Changing an antibody Fv against a Thoeris anti-defense 2-like protein

The target is a Thoeris anti-defense 2-like domain-containing protein from Bacilli: MNIREAIDIALPKGKAITRKEWQKEERMLWIIPTNTSACMILLSNREPVERKLLLGWQPTAEDLQADDWVTY

The starting Fv, with its heavy chain (HC) and light chain (LC) each numbered sequentially, is: VH: EVQLVESGGGLVQPGGSLRLSCAASGFTFDFALTHWVRQAPGKGLEWVAYILPRFGVISYADSVKGRFTISADTSKNTAYLQMNSLRAEDTAVYYCARINLGQLLGIKTEENLDEDYWGQGTLVTVSS VL: DIQMTQSPSSLSASVGDRVTITCRASQSINDLLAWYQQKPGKAPKLLIYSASSLYSGVPSRFSGSRSGTDFTLTISSLQPEDFATYYCQQFYNGILTFGQGTKVEIK

A model of the two together, with the target as the first chain:
């Protein structure tokens, strides 16, 4: 699905979205949609340091145009 | 109802190790942020570490980095805190807690996602 | 690392009093602040999340507010069961920090 469709499902439930591409690679990334000052929140499980929640995710144009978005 | 039960506390010498367990019943560790909070006798609350088991996202307080390791086994609904190189200042009651990530971030949803659950605590005493 | 300065450290009040507890963050944390109640020998209990949202089952006499980096917990009419220690707690950039606590005692 596209990012809008994924947000429409996830936002009301407080659920995450991700791209299928992100789950196939060593990049373990998820987005939590919000309508708050936290904006879109990035969750990352990247090495080598401990990962944290990051506010204000900055999507690329490719991310916004992608059709491999799913809820998680 | 969700219940969290800590275990593994006890008396240990400085430099020793302990492994704490936090067993959940009722609900799974899905979108829950599972964290350890400690309280030294007569003192305030101090956050130690958290894990988001579904995502494998981990964070530690500076006071325990390199000495403590948090982990989870979602098949057993259990979180763990491996404590190495223990010091006298680590003496505390250790609470396991679970809070909904959306609630922690202030996200309001159509569904009520109020999930703030705490165990009874387990005492860790580091003394020679 | 964000510092949380909670005041006062203790207070004495009578049943029916309006009680105000303040927590100041050392930098902006948006609305990402919670208030907890703890009674002796018990685990903490969440009262307020996101600065002003009332947790399920918490009496409406509890309220939270924010002005910039200053956060306030108010108990509009203190009840006998409200004598406890109160903590603010922030969650920002993946870090949790508790305030020092405020002990509310019966006068």
């Amino acid at each position: 699905m596209n990012i809008r469709e994924a947000i429409d499902i996830a936002l009301p439930k407080g659920k995450a979205i991700t791209r299928k591409e992100w789950q196939k690679e060593e990049r373990m990334l998820w987005i939590i949609p919000t309508n708050t000052s936290a904006c879109m929140i990035l969750l990352s499980n990247r090495e080598p340091v401990e990962r944290k929640l990051l506010l204000g995710w900055q999507p690329t144009a490719e991310d916004l145009q992608a059709d491999d978005w799913v809820t998680y | 109802e969700v219940q969290l039960v800590e275990s593994g506390g006890g008396l240990v010498q400085p430099g020793g190790s302990l492994r704490l367990s936090c067993a959940a019943s009722g609900f799974t560790f899905d979108f829950a942020l599972t964290h350890w909070v400690r309280q030294a006798p007569g003192k305030g609350l101090e956050w130690v570490a958290y894990i988001l088991p579904r995502f494998g996202v981990i964070s530690y307080a500076d006071s325990v980095k390199g000495r403590f390791t948090i982990s989870a086994d979602t098949s057993k609904n259990t979180a763990y805190l491996q404590m190495n190189s223990l010091r006298a200042e680590d003496t505390a009651v250790y609470y396991c807690a679970r809070i909904n990530l959306g609630q922690l971030l202030g996200i309001k949803t159509e569904e009520n996602l109020d999930e703030d659950y705490w165990g009874q605590g387990t005492l860790v005493t580091v003394s020679s | 690392d964000i510092q949380m300065t909670q005041s006062p450290s203790s207070l004495s009040a009578s049943v029916g009093d309006r009680v105000t507890i303040t927590c100041r963050a050392s930098q902006s944390i948006n609305d990402l602040l919670a208030w907890y109640q703890q009674k002796p020998g018990k685990a903490p209990k969440l009262l307020i999340y996101s600065a002003s949202s009332l947790y399920s089952g918490v009496p409406s006499r509890f309220s939270g507010s924010r002005s910039g980096t200053d956060f306030t917990l108010t108990i509009s009419s203190l009840q006998p069961e409200d004598f406890a220690t109160y903590y603010c707690q922030q969650f920002y950039n993946g870090i949790l920090t508790f305030g020092q606590g405020t002990k509310v005692e019966i006068k």

Nothing here is measured at the bench; all structures and effects on binding are computed predictions.

The first mutant makes two changes to the starting parent, HC Phe55His and Thr109Gly. Phe55 lies against target Ala16, Trp30, Leu43 and Tyr72, and Thr109 against target Pro12 and Lys13. The pair is predicted to impair binding severely and is dropped. No reliable pose emerges, but histidine may be too polar for that hydrophobic patch, and glycine has no side chain to pack.

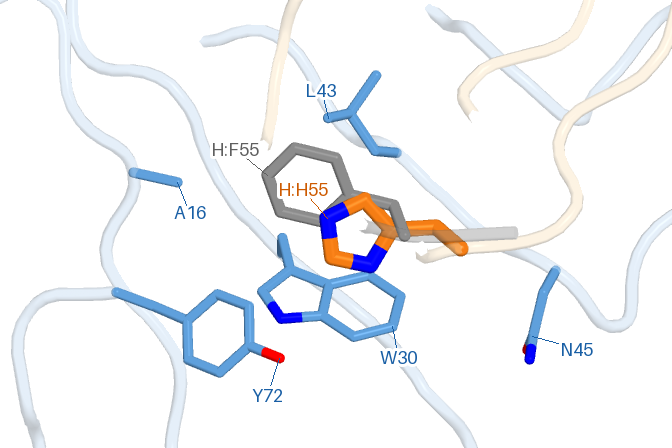
HC Phe55His, old side chain gray and new orange, is shown with target Ala16, Trp30, Leu43, Asn45 and Tyr72 in blue. Here and below, any dashes link polar atoms that lie close in one sampled model; the text follows the consensus of the predictions, so the two can differ.

Next come HC Ile58Trp, Ile107Met and Thr109Gln. Ile58 has no lasting contact, Ile107 meets target Thr34, and Thr109 meets target Pro12 and Lys13. The set is predicted to be tolerated without gain, so the parent stays. Trp58 reaches target Lys52 and Met107 keeps its partner, while Gln109 loses Lys13. Backbone hydrogen bonds appear elsewhere, yet bring no net benefit.

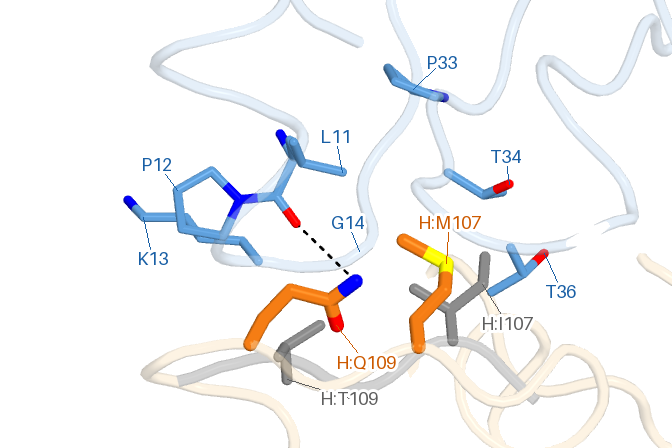
HC Ile107Met and Thr109Gln appear beside target Pro12, Lys13 and Thr34.

Another mutant combines HC Arg54Tyr and Ile58Val with LC Ile95Leu. Of the old residues, only Arg54 has a steady partner, target Tyr72. These changes are predicted to be damaging and are discarded. The pose is too uncertain to show why, though replacing the contacting arginine is a plausible cause.

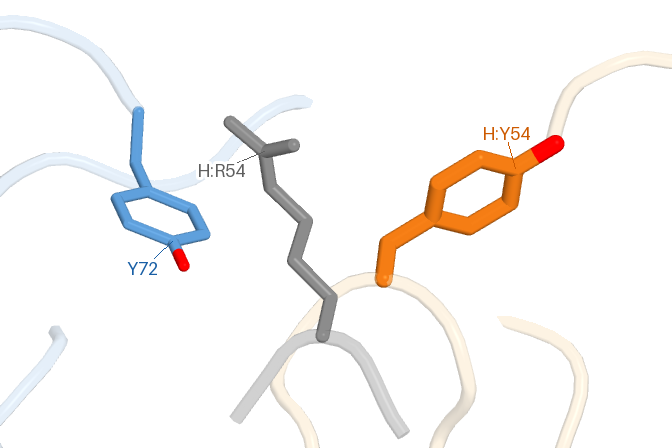
HC Arg54Tyr is shown with target Tyr72.

HC Ile99Met, Glu111Asp and Glu115Met all fall in CDR-H3, where Glu111 grazes target Pro12 and the other two lack stable contacts. Predicted binding is essentially unchanged, and the parent remains. The pose shifts, with Asp111 brushing target Thr36 and HC Leu52 meeting target Leu43. Lost packing on target Ala16, Thr34 and Ile41 may offset that gain.

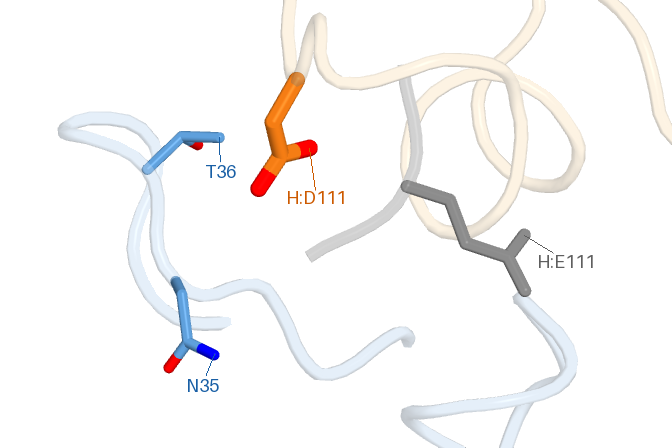
HC Glu111Asp appears near target Asn35 and Thr36, with the parent overlaid on the new pose.

In the same loop, HC Gly106Leu accompanies Glu110Ser. Gly106 skims target Thr36, while Glu110 rests on target Pro12 and shares a backbone-to-backbone hydrogen bond with it. The mutant is predicted to be neutral and is not kept. Leu106 packs against Thr36 but Ser110 disengages, apparently trading one contact for another.

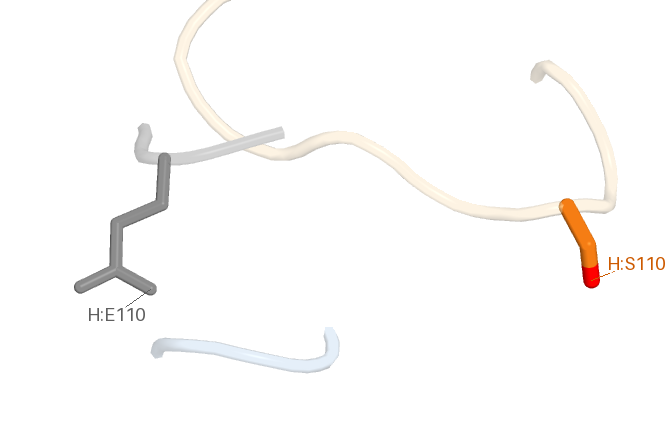
HC Glu110Ser is shown with the parent overlaid on the new pose and no target residue near enough to draw.

HC Phe55Tyr is paired with LC Tyr92Lys. The phenylalanine occupies the patch around target Trp30, and LC Tyr92 leans on target Leu55. Together they are predicted to impair binding, so neither is adopted. There is no dependable pose, but both bring more polar groups to hydrophobic surfaces, where shedding water may be costly.

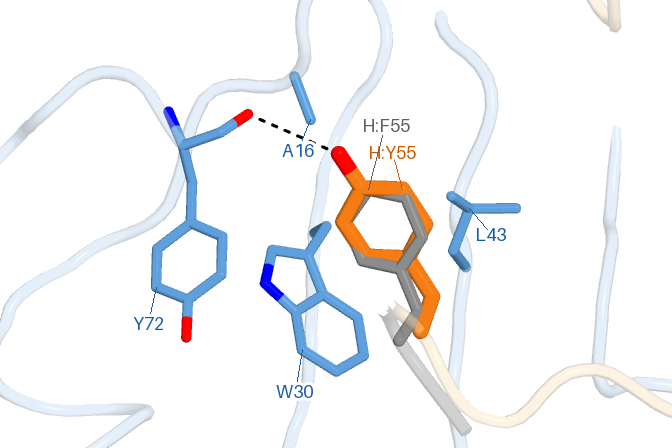
HC Phe55Tyr sits among target Ala16, Trp30, Leu43 and Tyr72.

HC Val57Ile alone adds a carbon to a CDR-H2 side chain that touches target Lys52. It is predicted to improve binding, and this mutant becomes the parent. Ile57 keeps Lys52 and also reaches target Leu43, Ser44 and Asn45, probably filling space that valine leaves open. Elsewhere, the HC Arg54 backbone hydrogen bonds to target Tyr72, and HC Leu105 meets target Leu53.

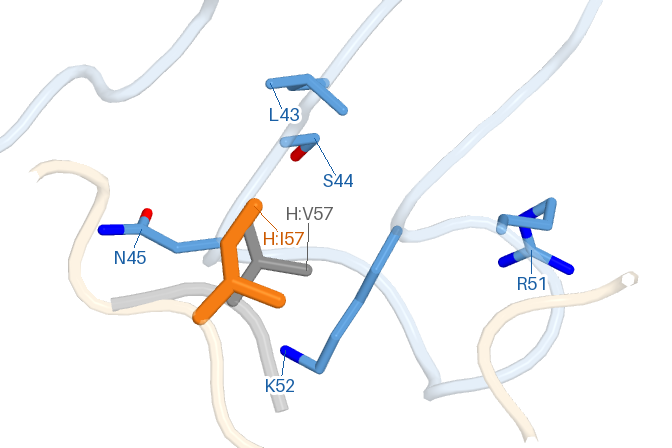
HC Val57Ile is drawn with target Leu43, Ser44, Asn45, Arg51 and Lys52.

HC Arg54Glu and Ile57Leu then alter both the partner of target Tyr72 and the residue spanning target Leu43, Ser44, Asn45 and Lys52. The combination is predicted to be highly damaging and is rejected. Charge reversal or leucine's different branching could be responsible, but no trustworthy pose is available to tell.

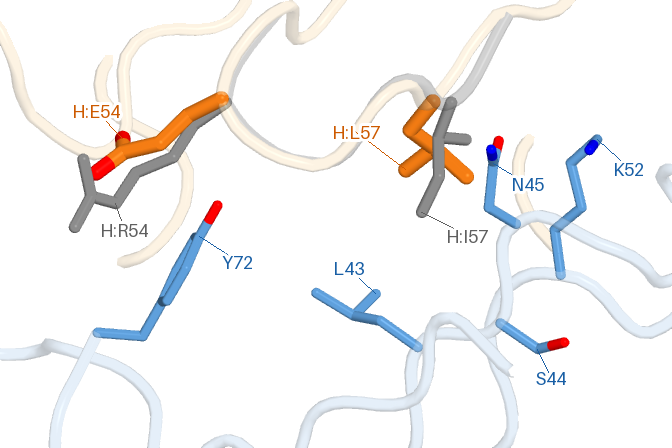
HC Ile57Leu and Arg54Glu appear with target Leu43, Ser44, Asn45, Lys52 and Tyr72.

HC Ile107Ser and Glu111Val replace a residue lying on target Thr34 and one now without a regular partner. They are predicted to impair binding greatly, and the parent stands. The pose is unresolved. Since methionine is tolerated at HC 107 in an earlier mutant, serine may be too small or too polar.

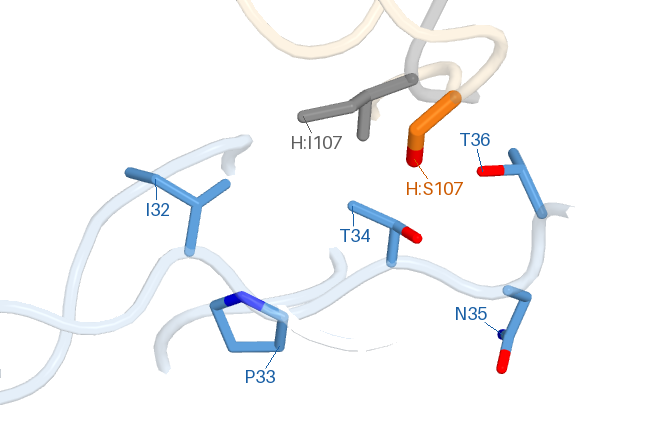
HC Ile107Ser is shown along target Ile32 through Thr36.

HC Phe55Tyr returns, now with LC Asn93Arg. Phe55 covers its hydrophobic patch and makes a backbone hydrogen bond to target Asn45, while Asn93 contacts target Glu50. Predicted to be damaging, the mutant is set aside. Tyr55 keeps the packing but loses the hydrogen bond, and Arg93 only brushes target Val49 and Glu50. HC Arg54 loses its bond to target Tyr72, and LC Tyr92 leaves target Leu55, suggesting a poorer fit across both chains.

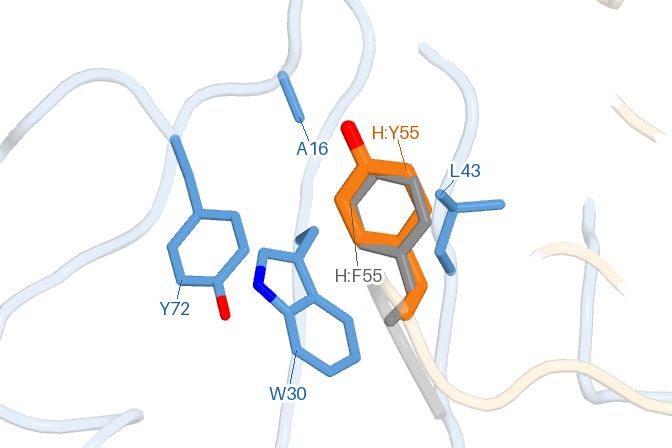
HC Phe55Tyr is drawn against target Ala16, Trp30, Leu43 and Tyr72.

The single change HC Ile57Met revisits the contact with target Leu43, Ser44, Asn45 and Lys52. It is predicted to be tolerated but no better, so isoleucine stays. Met57 retains all those partners except Ser44, which suggests that nonpolar reach beyond valine matters here. LC Asn30 gains a hydrogen bond to target Ser37 as HC Glu110 stops packing on target Pro12.

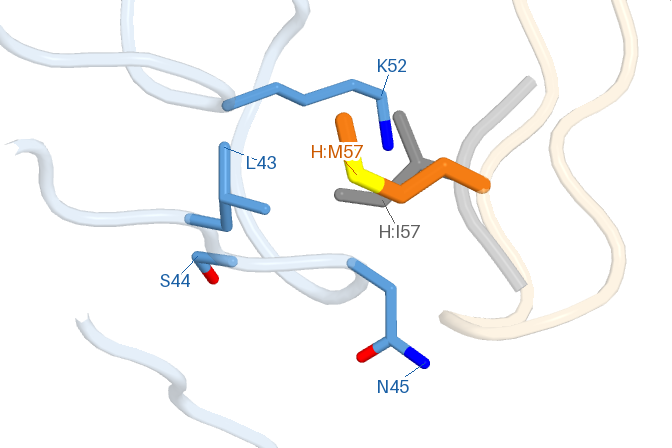
HC Ile57Met lies beside target Leu43, Ser44, Asn45 and Lys52.

In CDR-H1, HC Phe31Met comes with HC Thr34Asp. Phe31 touches target Lys15 and Ala16, whereas the threonine has no persistent contact. The pair is predicted to be advantageous, and both enter the parent. Met31 keeps only Lys15, Asp34 finds no partner, and HC Thr109 loses target Lys13. These contacts do not explain the gain.

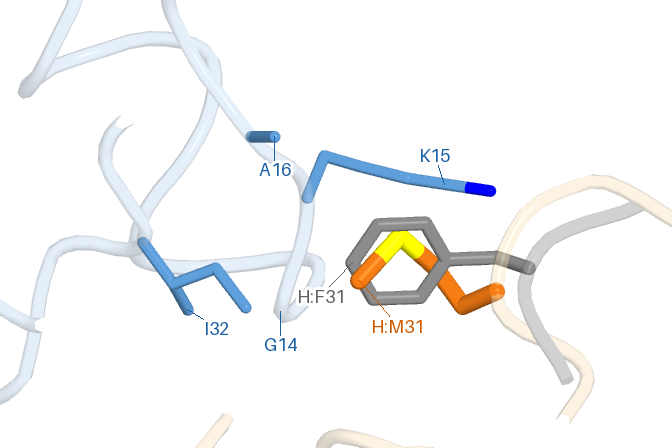
HC Phe31Met appears with target Gly14, Lys15, Ala16 and Ile32.

HC Asp30Trp and Ser59Phe follow. Asp30 forms a salt bridge with target Lys15, and Ser59 just reaches target Val49. The predicted effect is negligible, and neither is retained. Trp30 gives up the salt bridge, while Phe59 settles on target Val49 and Lys52 and the HC Phe55 backbone bonds to target Asn45. The loss and the gains may cancel.

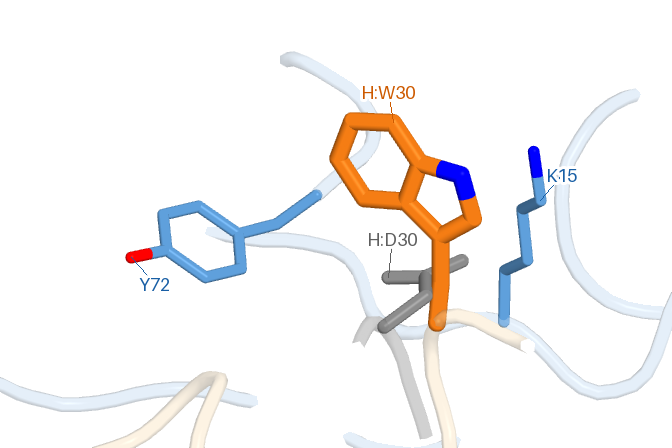
HC Asp30Trp is shown with target Lys15 and Tyr72.

HC Gly102Leu, HC Asn112Ser and LC Ile95Leu replace three residues with no steady hold on the target. This mutant is predicted to improve binding and takes over as the parent. Leu102 meets target Gly14, Leu95 meets target Val49, and Ser112 stays free. HC Thr109 regains target Lys13, although HC Met31 and Leu101 lose target Lys15 and Ile32, respectively. Added nonpolar packing is a likely reason, but no single change can be credited.

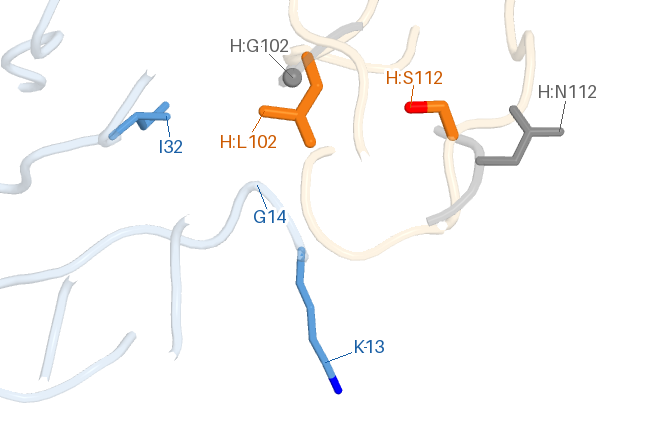
HC Gly102Leu and Asn112Ser are drawn with target Lys13, Gly14 and Ile32.

HC Asp30Ser and Phe55Leu change the salt-bridge partner of target Lys15 and the ring on the target's Trp30 patch. They are predicted to impair binding sharply and are abandoned. Ser30 loses the bridge, Leu55 holds only target Trp30 and Tyr72, and HC Arg54 loses its hydrogen bonds to Tyr72. Leucine probably cannot cover the surface that a flat ring does, and the missing charge may add to the cost.

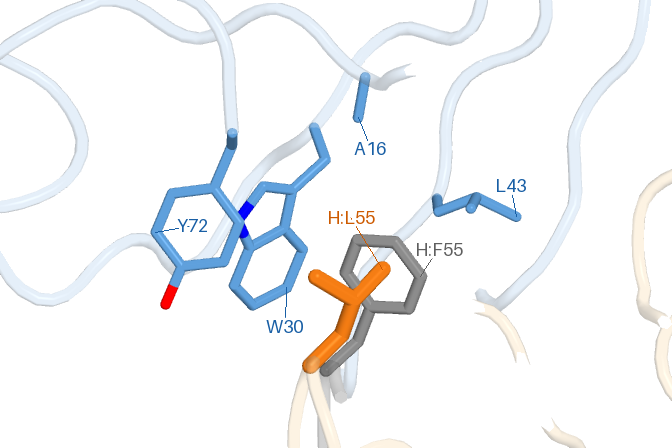
HC Phe55Leu is shown among target Ala16, Trp30, Leu43 and Tyr72.

HC Ser59Val and Leu102Ile place beta-branched side chains where serine grazes target Val49 and leucine touches target Gly14. The mutant is predicted to be advantageous and becomes the parent. Val59 packs against Val49, Ile102 adds target Ile32, and HC Leu101 recovers Ile32 too. The HC Phe55 backbone also bonds to target Asn45. Closer packing seems to outweigh lost contacts with target Lys13, Trp30 and the Tyr72 backbone.

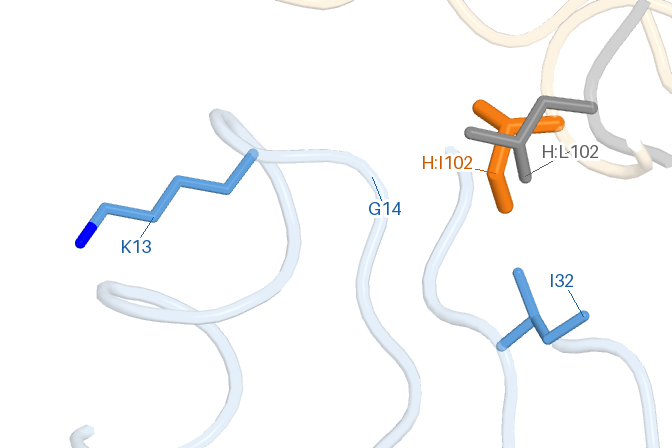
HC Leu102Ile appears beside target Lys13, Gly14 and Ile32.

HC Leu101Met, HC Thr109Tyr and LC Phe91Leu replace residues touching target Ile32, Pro12 and Leu53, respectively. The trio is predicted to be severely damaging and is not carried forward. Met101 moves to target Leu43, Tyr109 adds target Gly14, Leu91 loses contact, and LC Asn30 no longer bonds to target Ser37. Giving up packing on Ile32 and Leu53 may be the main cost.

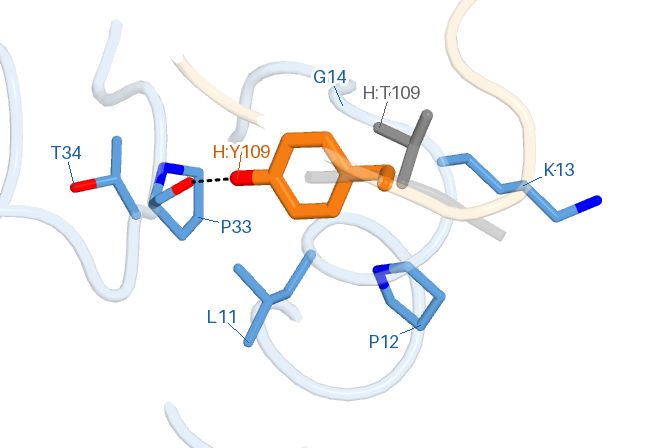
HC Thr109Tyr is drawn with target Leu11 through Gly14, Pro33 and Thr34.

The best design overall carries HC Phe31Met, Thr34Asp, Val57Ile, Ser59Val, Gly102Ile and Asn112Ser, plus LC Ile95Leu. Together these are predicted to improve binding greatly over the start, with a confidently modelled interface.

Its sequence is: VH: EVQLVESGGGLVQPGGSLRLSCAASGFTFDMALDHWVRQAPGKGLEWVAYILPRFGIIVYADSVKGRFTISADTSKNTAYLQMNSLRAEDTAVYYCARINLIQLLGIKTEESLDEDYWGQGTLVTVSS VL: DIQMTQSPSSLSASVGDRVTITCRASQSINDLLAWYQQKPGKAPKLLIYSASSLYSGVPSRFSGSRSGTDFTLTISSLQPEDFATYYCQQFYNGLLTFGQGTKVEIK

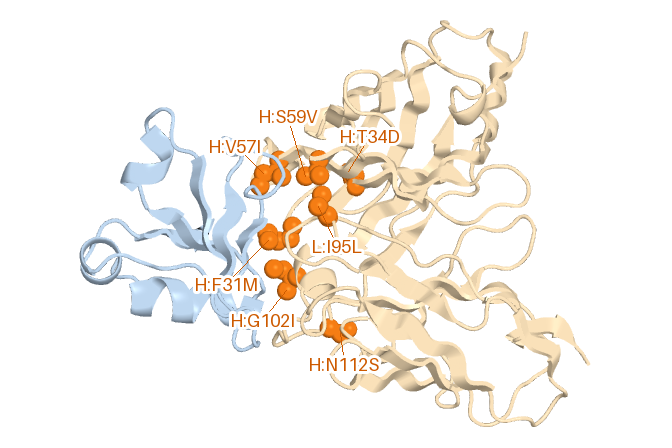
The final complex shows the target in pale blue, the Fv in pale orange and side chains that differ from the start as orange spheres.

Against this target, the predictions favor mostly nonpolar packing. In CDR-H2, that means HC Phe55 on target Ala16, Trp30, Leu43 and Tyr72, HC Arg54 beside Tyr72, isoleucine or methionine at HC 57, and a hydrophobic HC 59 facing target Val49. In CDR-H3, they favor aliphatic side chains at HC 101, 102, 105 and 107, covering target Gly14, Ile32, Thr34 and Ile41, while HC Thr109 and Glu110 meet target Pro12. The aromatic LC Phe91 and Tyr92 cover target Leu53 and Leu55, and LC Asn30 hydrogen bonds to target Ser37.

The predictions disfavor mutants that replace HC Arg54 or Phe55, shrink HC Ile107 to serine, put glycine or tyrosine at HC 109, or remove either of those LC rings. Each of these warnings comes from combined changes, so individual blame is uncertain, but the pattern is most consistent for keeping HC Phe55.